# Antibody Fv design against a phage protein from Clostridia

Target sequence: MVPTTKMELRKLVSDTTVDMYEELTPELIRLINETKNNTSLTEAQKQDEILLHMVGYVKSCTNEIIIEVLSEILGLEG

Starting Fv, numbered sequentially along each chain: VH: QITLKESGPTLVKPTQTLTLTCTVSGFDLRRRRIHWIRQPPGKALEWLGVIQKNGKTNYNAAFMSRLTITKDNSKNQVVLTMNNMDPVDTATYYCARPLASRNIFAYWGQGTLVTVSS VL: DIQMTQSPSSLSASVGDRVTITCKASQDIDDELAWYQQKPGKAPKLLIYDVSTRATGVPDRFSGSGYGTDFTFTISSLQPEDIATYFCQQAYSAPATFGQGTKLEIK

Predicted starting complex, target first:
Amino acid sequence: MVPTTKMELRKLVSDTTVDMYEELTPELIRLINETKNNTSLTEAQKQDEILLHMVGYVKSCTNEIIIEVLSEILGLEG
Amino acid sequence: QITLKESGPTLVKPTQTLTLTCTVSGFDLRRRRIHWIRQPPGKALEWLGVIQKNGKTNYNAAFMSRLTITKDNSKNQVVLTMNNMDPVDTATYYCARPLASRNIFAYWGQGTLVTVSS
Amino acid sequence: DIQMTQSPSSLSASVGDRVTITCKASQDIDDELAWYQQKPGKAPKLLIYDVSTRATGVPDRFSGSGYGTDFTFTISSLQPEDIATYFCQQAYSAPATFGQGTKLEIK
Repeated sequence: MVPTTKMELRKLVSDTTVDMYEELTPELIRLINETKNNTSLTEAQKQDEILLHMVGYVKSCTNEIIIEVLSEILGLEG
Repeated sequence: QITLKESGPTLVKPTQTLTLTCTVSGFDLRRRRIHWIRQPPGKALEWLGVIQKNGKTNYNAAFMSRLTITKDNSKNQVVLTMNNMDPVDTATYYCARPLASRNIFAYWGQGTLVTVSS
Repeated sequence: DIQMTQSPSSLSASVGDRVTITCKASQDIDDELAWYQQKPGKAPKLLIYDVSTRATGVPDRFSGSGYGTDFTFTISSLQPEDIATYFCQQAYSAPATFGQGTKLEIK
């Protein structure tokens, strides 16, 4: 149902945020574990790579939230 | 654990209506879209349509005159209805959940083969 | 509708070989392309999306490249468990459309 109040919109955004973070968490965990187990990297390189994975994760979640919320409001496919 | 499972008749006669049910678990059907996709034997997959979180539907134009997708959120069920079946509609029918906001399919049911013949 | 054409339609290779499959779109689809693996009697499994991003749990021997209309899927070192049919899919516009598949066998 398309939100008609700020309260309803805030709930849509909040629910979507939870959903997108849950959807993308397994990939983040996998990438972190791959970096930790990479014997070709120094500890400093591992820390830098993990930070890049976390930044990518937040960026991806943010994009997915925007797309999902706007698709619901605008009635877009998919 | 996310699962999808298709159920319904495996044999349908020409002109009859096919009804298939996708039963989902491990996620809230109010919060995710469900697609129907079919695969004729030995041929490419064909996208049939989608039911959105809010119950709105979008159908492939090739099938839209005889295709209906509905859902019951409380039963975790999505229902495909396809009228006027023909032998060319013989296929394995899948329900699928896309990855995040994309139209790519990360979670699939096992599929159910529907044969249309006299 | 956007047509997706794969080549070759079938391919035979040895364990350890590098395998390459191509997919051509009938119009520009930017980077909205996915690859699937399907074993006989099973549902497709998503391997790669956005041309080159591996799905969760997919080994790094699977890779993809391309942009626009011409796309390539590569298995860097073929394993016995990779016997399957492989499909591309465009996600650029509805309806989603799929390639006819490439059947991969091991010599």

All structures and binding outcomes here were predicted by computation, and none was measured.

## CDR-H3 and CDR-H1

Trial 1 made the heavy-chain mutation N103H in CDR-H3, and it underperformed the starting design by a wide margin in silico. Asn103 had rested against Gly78, the target's C-terminal residue. The histidine ring may have been too bulky there, but the model could not place the variant reliably, so its contacts were unknown.

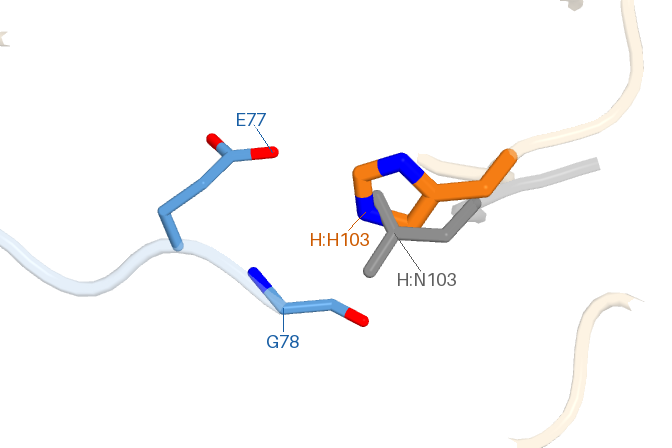
Heavy-chain N103H near target Glu77 and Gly78, with the old side chain in gray, the new one in orange and target residues in blue. These views use one predicted model apiece and draw its polar contacts as dashes; the text goes by what most predictions agree on, which may be fewer bonds.

Trial 2, heavy-chain R31I/S101N, was far less likely to bind than the start, by the model. In CDR-H1, Arg31 had formed a salt bridge with target Asp19 and a hydrogen bond to the Asp15 backbone. In CDR-H3, Ser101 had hydrogen-bonded to target Glu64 through both backbone and side chain while touching Ile67 and Glu68. Isoleucine removed a charge and asparagine added bulk, but no dependable structure emerged, and either could have been responsible.

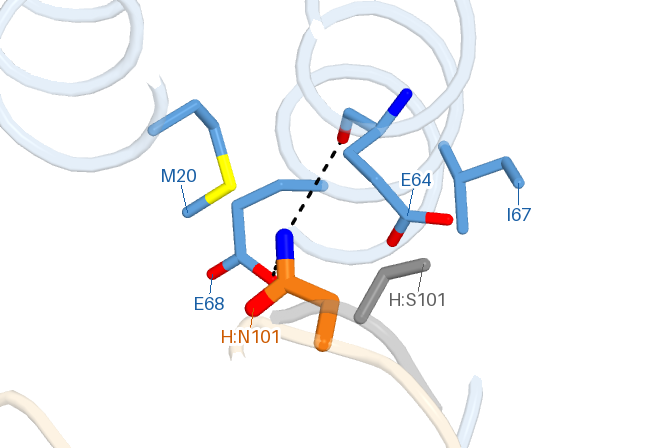
Heavy-chain S101N with target Met20, Glu64, Ile67 and Glu68.

Heavy-chain R31K/R97K, in trial 3, underperformed the start in silico. Arg31 had paired with target Asp19, and Arg97 in CDR-H3 with target Glu23. Lysine keeps the charge but has less reach and fewer hydrogen-bond donors, which may have mattered at either site. The modelled complex was too uncertain to tell.

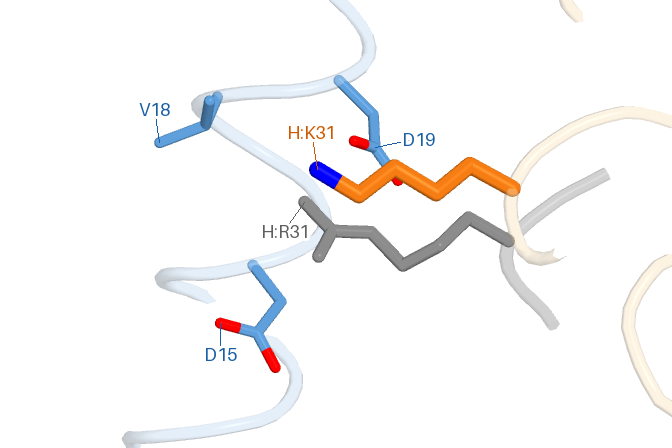
Heavy-chain R31K with target Asp15, Val18 and Asp19.

## CDR-H2 and CDR-H3

Trial 4 introduced heavy-chain N58K/L99Y, which greatly outperformed the start in silico. Lys58 in CDR-H2 lay against target Glu77, and Tyr99 in CDR-H3 against target Glu23, the same partners as before. Lysine plausibly complemented the nearby negative charge, and tyrosine offered a broader face with a polar tip, though their contributions were not separated. Both mutations were carried forward in the best design so far.

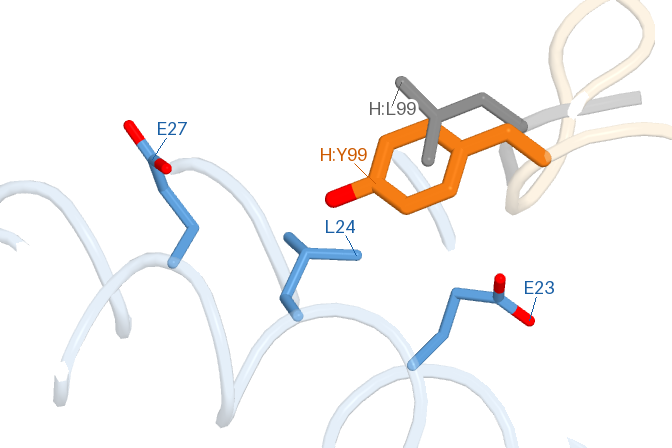
Heavy-chain L99Y with target Glu23, Leu24 and Glu27.

With heavy-chain K53Y/R102G in trial 5, the model judged binding much less likely than for the best design so far. Lys53 in CDR-H2 had formed salt bridges with target Glu68 and Glu72, whereas tyrosine touched and hydrogen-bonded to Glu72 alone. In CDR-H3, glycine gave up the salt bridge from Arg102 to target Glu64. Removing two positive charges from this acidic surface probably outweighed the contacts that heavy-chain Asn103 gained with target Gly78.

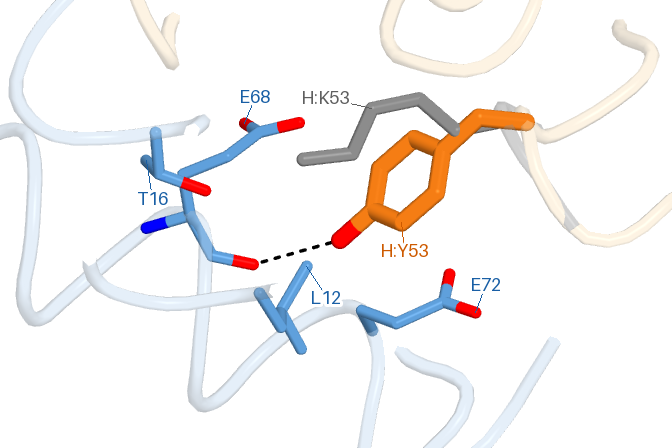
Heavy-chain K53Y with target Leu12, Thr16, Glu68 and Glu72.

Trial 6, heavy-chain N54R in CDR-H2, performed about as well in silico as the best design so far. Asn54 had only grazed target Met1 and Glu72; arginine reached both and made a salt bridge with Glu72. The added contacts brought no evident benefit, and the mutation was not kept.

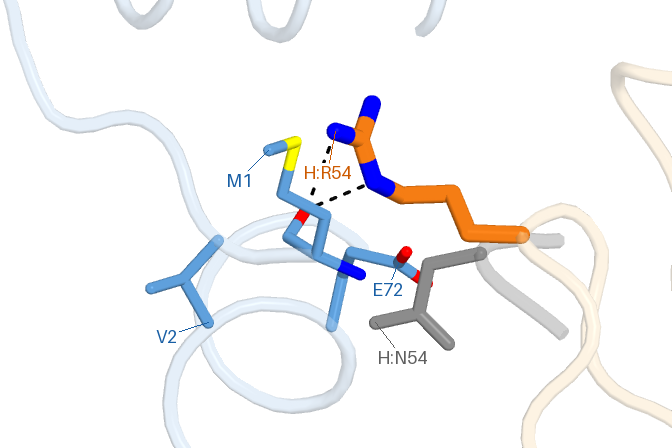
Heavy-chain N54R with target Met1, Val2 and Glu72.

In trial 7, heavy-chain V50K in CDR-H2 left the predicted likelihood of binding essentially unchanged. Val50 had sat against target Glu77, while lysine hardly reached Glu77 or Gly78. Heavy-chain Lys58 gained a salt bridge with target Glu77, perhaps offsetting the lost packing. Valine was retained.

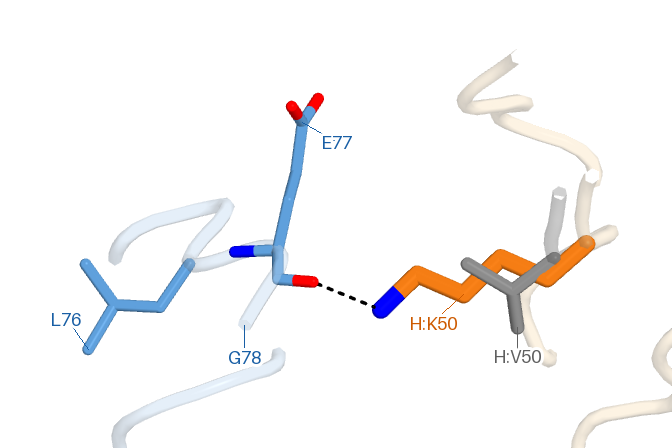
Heavy-chain V50K with target Leu76, Glu77 and Gly78.

## Across the three heavy-chain loops

Trial 8 tested heavy-chain R33H/S101T, which underperformed the best design so far in silico. Arg33 in CDR-H1 had bridged to target Glu68 and Glu77, but the shorter, mostly neutral histidine made no lasting contact. Thr101 preserved the serine's contacts with target Glu64, Ile67 and Glu68. The lost salt bridges seemed the likelier cause, although neither mutation was tested alone.

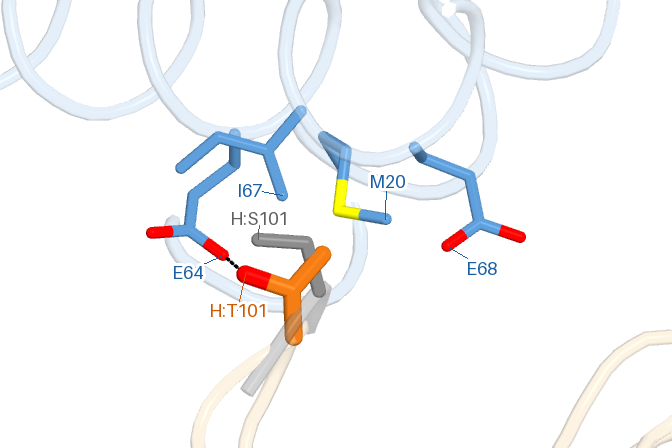
Heavy-chain S101T with target Met20, Glu64, Ile67 and Glu68.

Heavy-chain R31P/V50L made the trial 9 design less likely to bind, by the model. Arg31 had formed salt bridges with target Asp15 and Asp19, and proline merely touched Asp19. Leu50 did not maintain the valine's contact with target Glu77. Either loss, or proline's constraint on the loop, could have contributed.

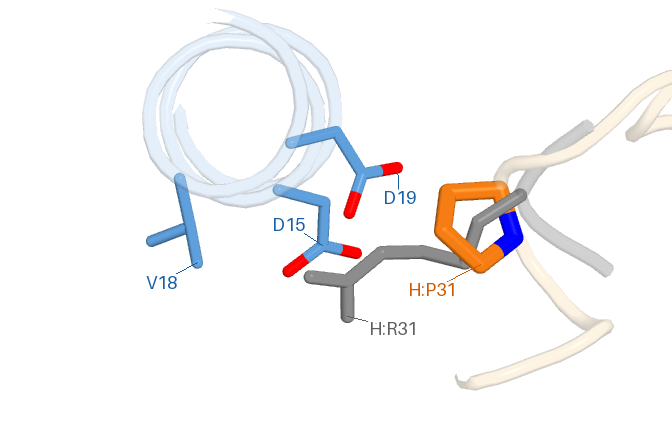
Heavy-chain R31P with target Asp15, Val18 and Asp19.

Trial 10 combined heavy-chain A100L/S101T in CDR-H3 and underperformed in silico. Ala100 had touched only target Glu64, while leucine also reached Glu23 and Leu24. Thr101 again kept the serine's contacts, and new polar contacts appeared at target Glu77 and Gly78. These gains did not explain the decline.

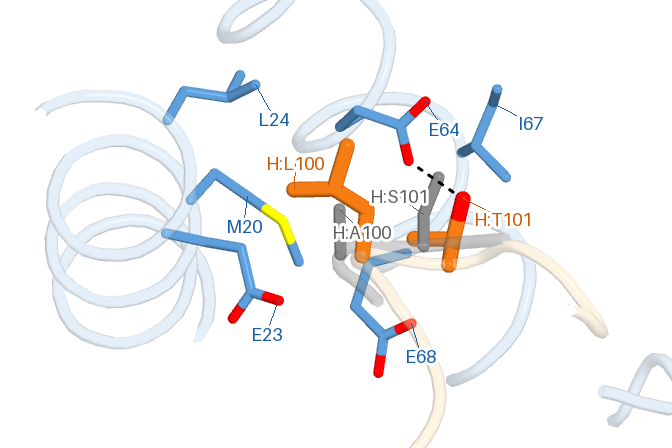
Heavy-chain A100L/S101T with target Met20, Glu23, Leu24, Glu64, Ile67 and Glu68.

Trial 11, heavy-chain Q52G in CDR-H2, outperformed the best design so far in silico. Glycine gave up the glutamine's hydrogen bond to target Glu77. However, heavy-chain Lys56 now lay against target Gly75 and Glu77, and heavy-chain Asn103 hydrogen-bonded to the target Gly78 backbone. Extra room or flexibility may have let the loop fit the target's tail better, despite some lost contact at target Glu23 and Glu64. Q52G was carried forward alongside N58K/L99Y.

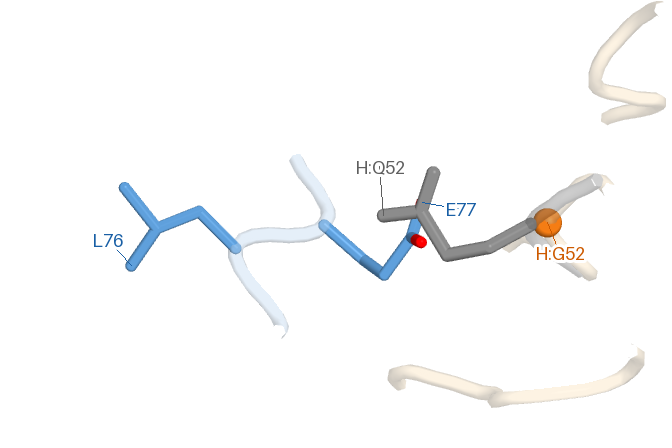
Heavy-chain Q52G with target Leu76 and Glu77.

## CDR-H1 and the tip of CDR-H3

In trial 12, heavy-chain R31K was about as likely to bind as the new best design so far, by the model. Lysine touched target Asp19 but lost the arginine's salt bridges to Asp15 and Asp19. Heavy-chain Arg32 took up a bridge to target Asp19, possibly compensating. This hinted that R97K had been the costlier mutation in trial 3, although the background differed. Arg31 stayed.

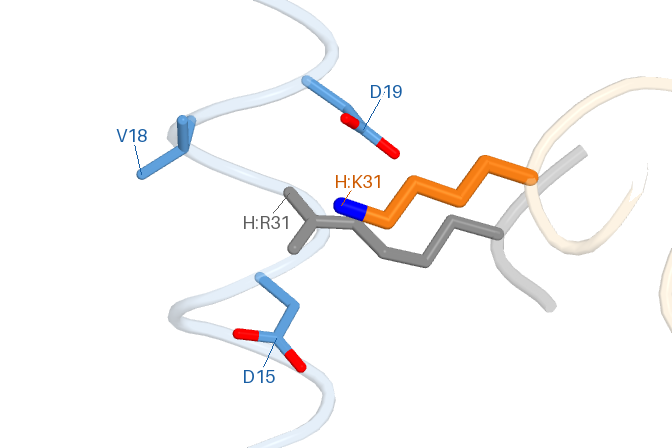
Heavy-chain R31K with target Asp15, Val18 and Asp19.

Heavy-chain A100F, in trial 13, underperformed severely in silico. Ala100 had made a backbone hydrogen bond to target Glu23 and touched Glu64. Phenylalanine lost both interactions and leaned on target Met20 and Glu23 instead. Heavy-chain Val50 and Asn54 also lost contacts, suggesting that the large ring shifted the wider interface.

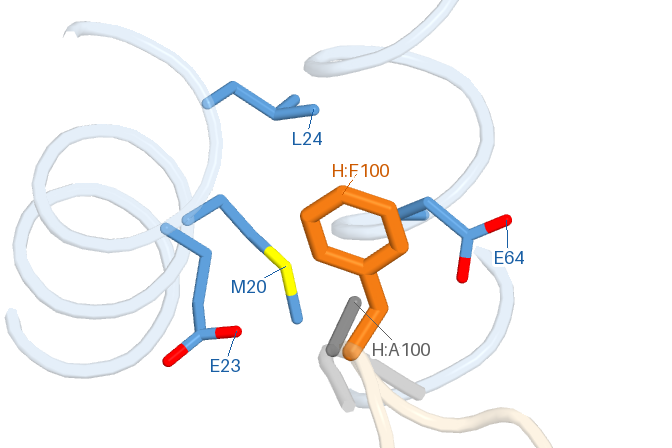
Heavy-chain A100F with target Met20, Glu23, Leu24 and Glu64.

Trial 14 made heavy-chain R31H/S101L, and the model rated it far less likely to bind. Histidine was a doubtful replacement for arginine beside target Asp15 and Asp19, and leucine lacked the hydroxyl that had bonded to target Glu64. These were chemical inferences only, since the variant had no reliable placement on the target.

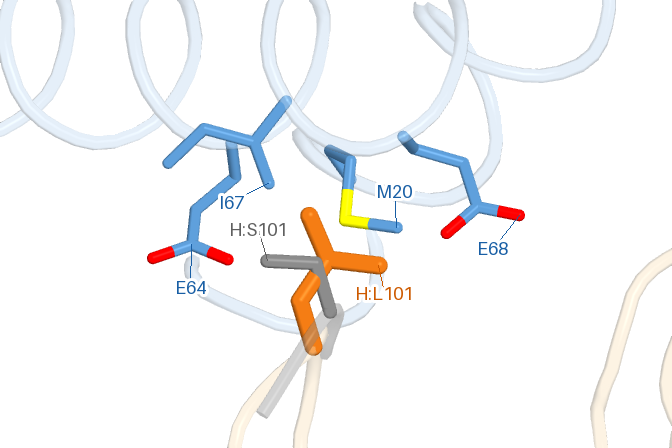
Heavy-chain S101L with target Met20, Glu64, Ile67 and Glu68.

Trial 15, heavy-chain S101R, greatly underperformed the best design so far in silico. Arginine lay against target Leu24 and Glu64, losing the serine's hydrogen bonds to Glu64 and its packing with Ile67 and Glu68. Even among acidic residues, a positive charge apparently could not replace a small, well-placed hydroxyl.

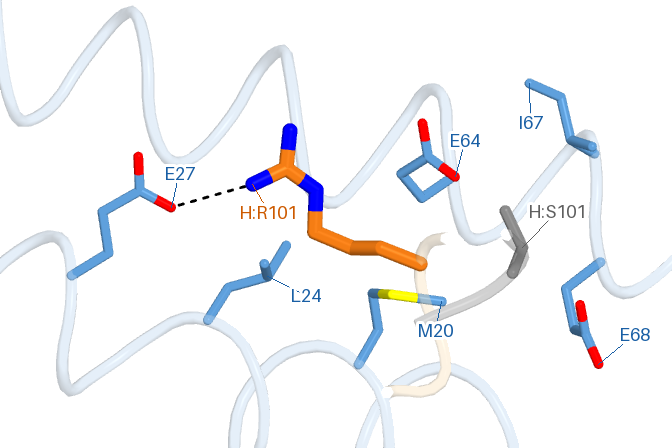
Heavy-chain S101R with target Met20, Leu24, Glu27, Glu64, Ile67 and Glu68.

## CDR-H3, CDR-L3 and CDR-H2

Trial 16 paired heavy-chain Y99S with light-chain A94L, making predicted binding much less likely. Ser99 traded the tyrosine's packing against target Glu23 for a hydrogen bond. Leu94 in CDR-L3 touched target Gly78 as alanine had, while heavy-chain Val50 and Lys56 lost contact with target Glu77. Loss of the ring, crowding at the target's tail, or both may have been responsible.

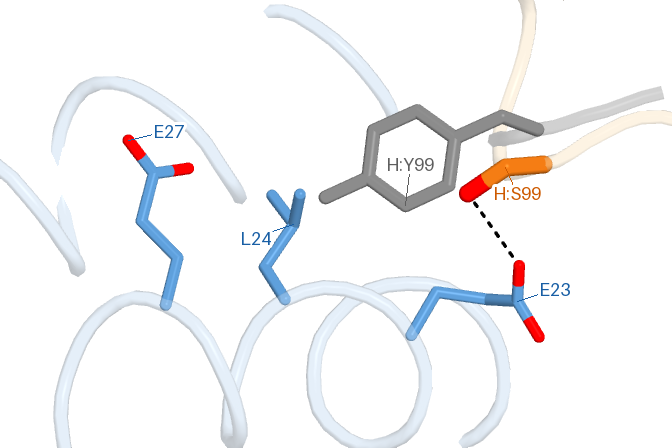
Heavy-chain Y99S with target Glu23, Leu24 and Glu27.

In trial 17, heavy-chain A100L alone underperformed in silico. Leucine kept the alanine's contacts and added packing against target Met20, Glu23 and Leu24. However, heavy-chain Ser101 lost touch with target Ile67, and heavy-chain Asn54 lost its hydrogen bond to target Glu72. As with phenylalanine, added bulk seemed to disturb other contacts, which suggested that A100L had also contributed to the decline in trial 10.

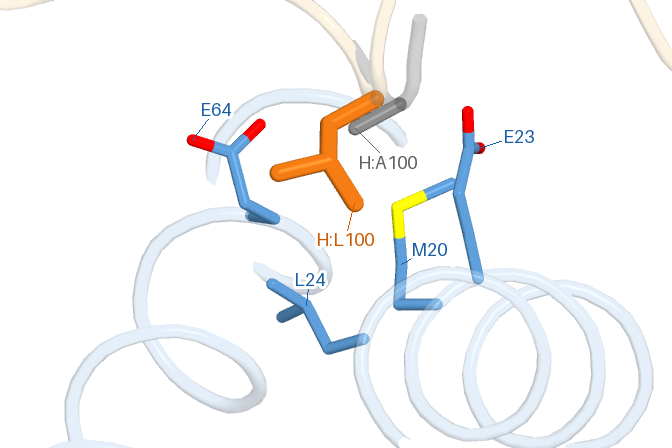
Heavy-chain A100L with target Met20, Glu23, Leu24 and Glu64.

Heavy-chain K53R/K56D in CDR-H2, tested in trial 18, roughly matched the best design so far in silico. Arg53 kept the salt bridge to target Glu68 and added a hydrogen bond to Thr16. Asp56 gave up the lysine's packing against target Gly75 and Glu77 and put a negative charge near Glu77. A gain and a loss may have cancelled, and neither mutation was kept.

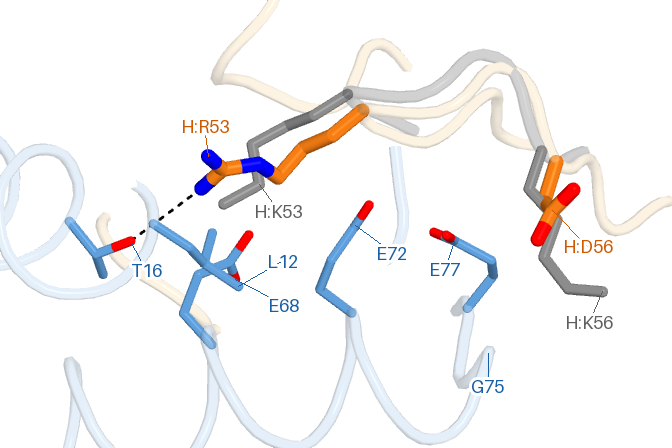
Heavy-chain K53R/K56D with target Leu12, Thr16, Glu68, Glu72, Gly75 and Glu77.

## The whole interface

The best design overall came from trial 11 and carried heavy-chain Q52G/N58K/L99Y. It far outperformed the start in silico, and its interface was predicted with moderate confidence.

Final Fv: VH: QITLKESGPTLVKPTQTLTLTCTVSGFDLRRRRIHWIRQPPGKALEWLGVIGKNGKTKYNAAFMSRLTITKDNSKNQVVLTMNNMDPVDTATYYCARPYASRNIFAYWGQGTLVTVSS VL: DIQMTQSPSSLSASVGDRVTITCKASQDIDDELAWYQQKPGKAPKLLIYDVSTRATGVPDRFSGSGYGTDFTFTISSLQPEDIATYFCQQAYSAPATFGQGTKLEIK

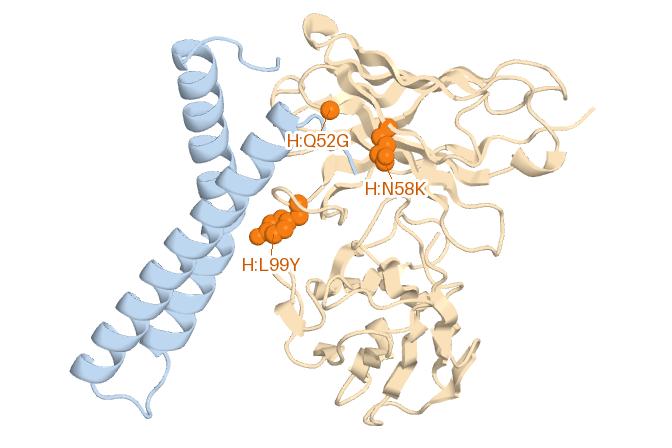
The final complex, with the target in pale blue, the binder in pale orange and heavy-chain Q52G/N58K/L99Y as orange spheres.

The predictions favored positively charged heavy-chain loops against this acidic target. Heavy-chain Arg31 paired with target Asp15 and Asp19, Arg32 and Arg97 with target Glu23, Arg33 with target Glu68 and Glu77, Lys53 with target Glu68, and Arg102 with target Glu64. Every variant that removed one of these charges fared worse, though each carried a second mutation. Lysine was tolerated at heavy-chain position 31, while extra positive charge at 50 or 54 brought no gain.

In CDR-H3, the model preferred a close fit: an aromatic Tyr99 against target Glu23, a small Ala100, a Ser101 hydroxyl for target Glu64, and a compact, polar Asn103 beside target Gly78. Along the target's tail, it favored heavy-chain Gly52 and Lys58, with the evidence for Lys58 shared with Tyr99. The predictions argued against stripping the existing positive charges, enlarging heavy-chain positions 100 or 101, and putting histidine at 103. More contact alone did not mean better predicted binding.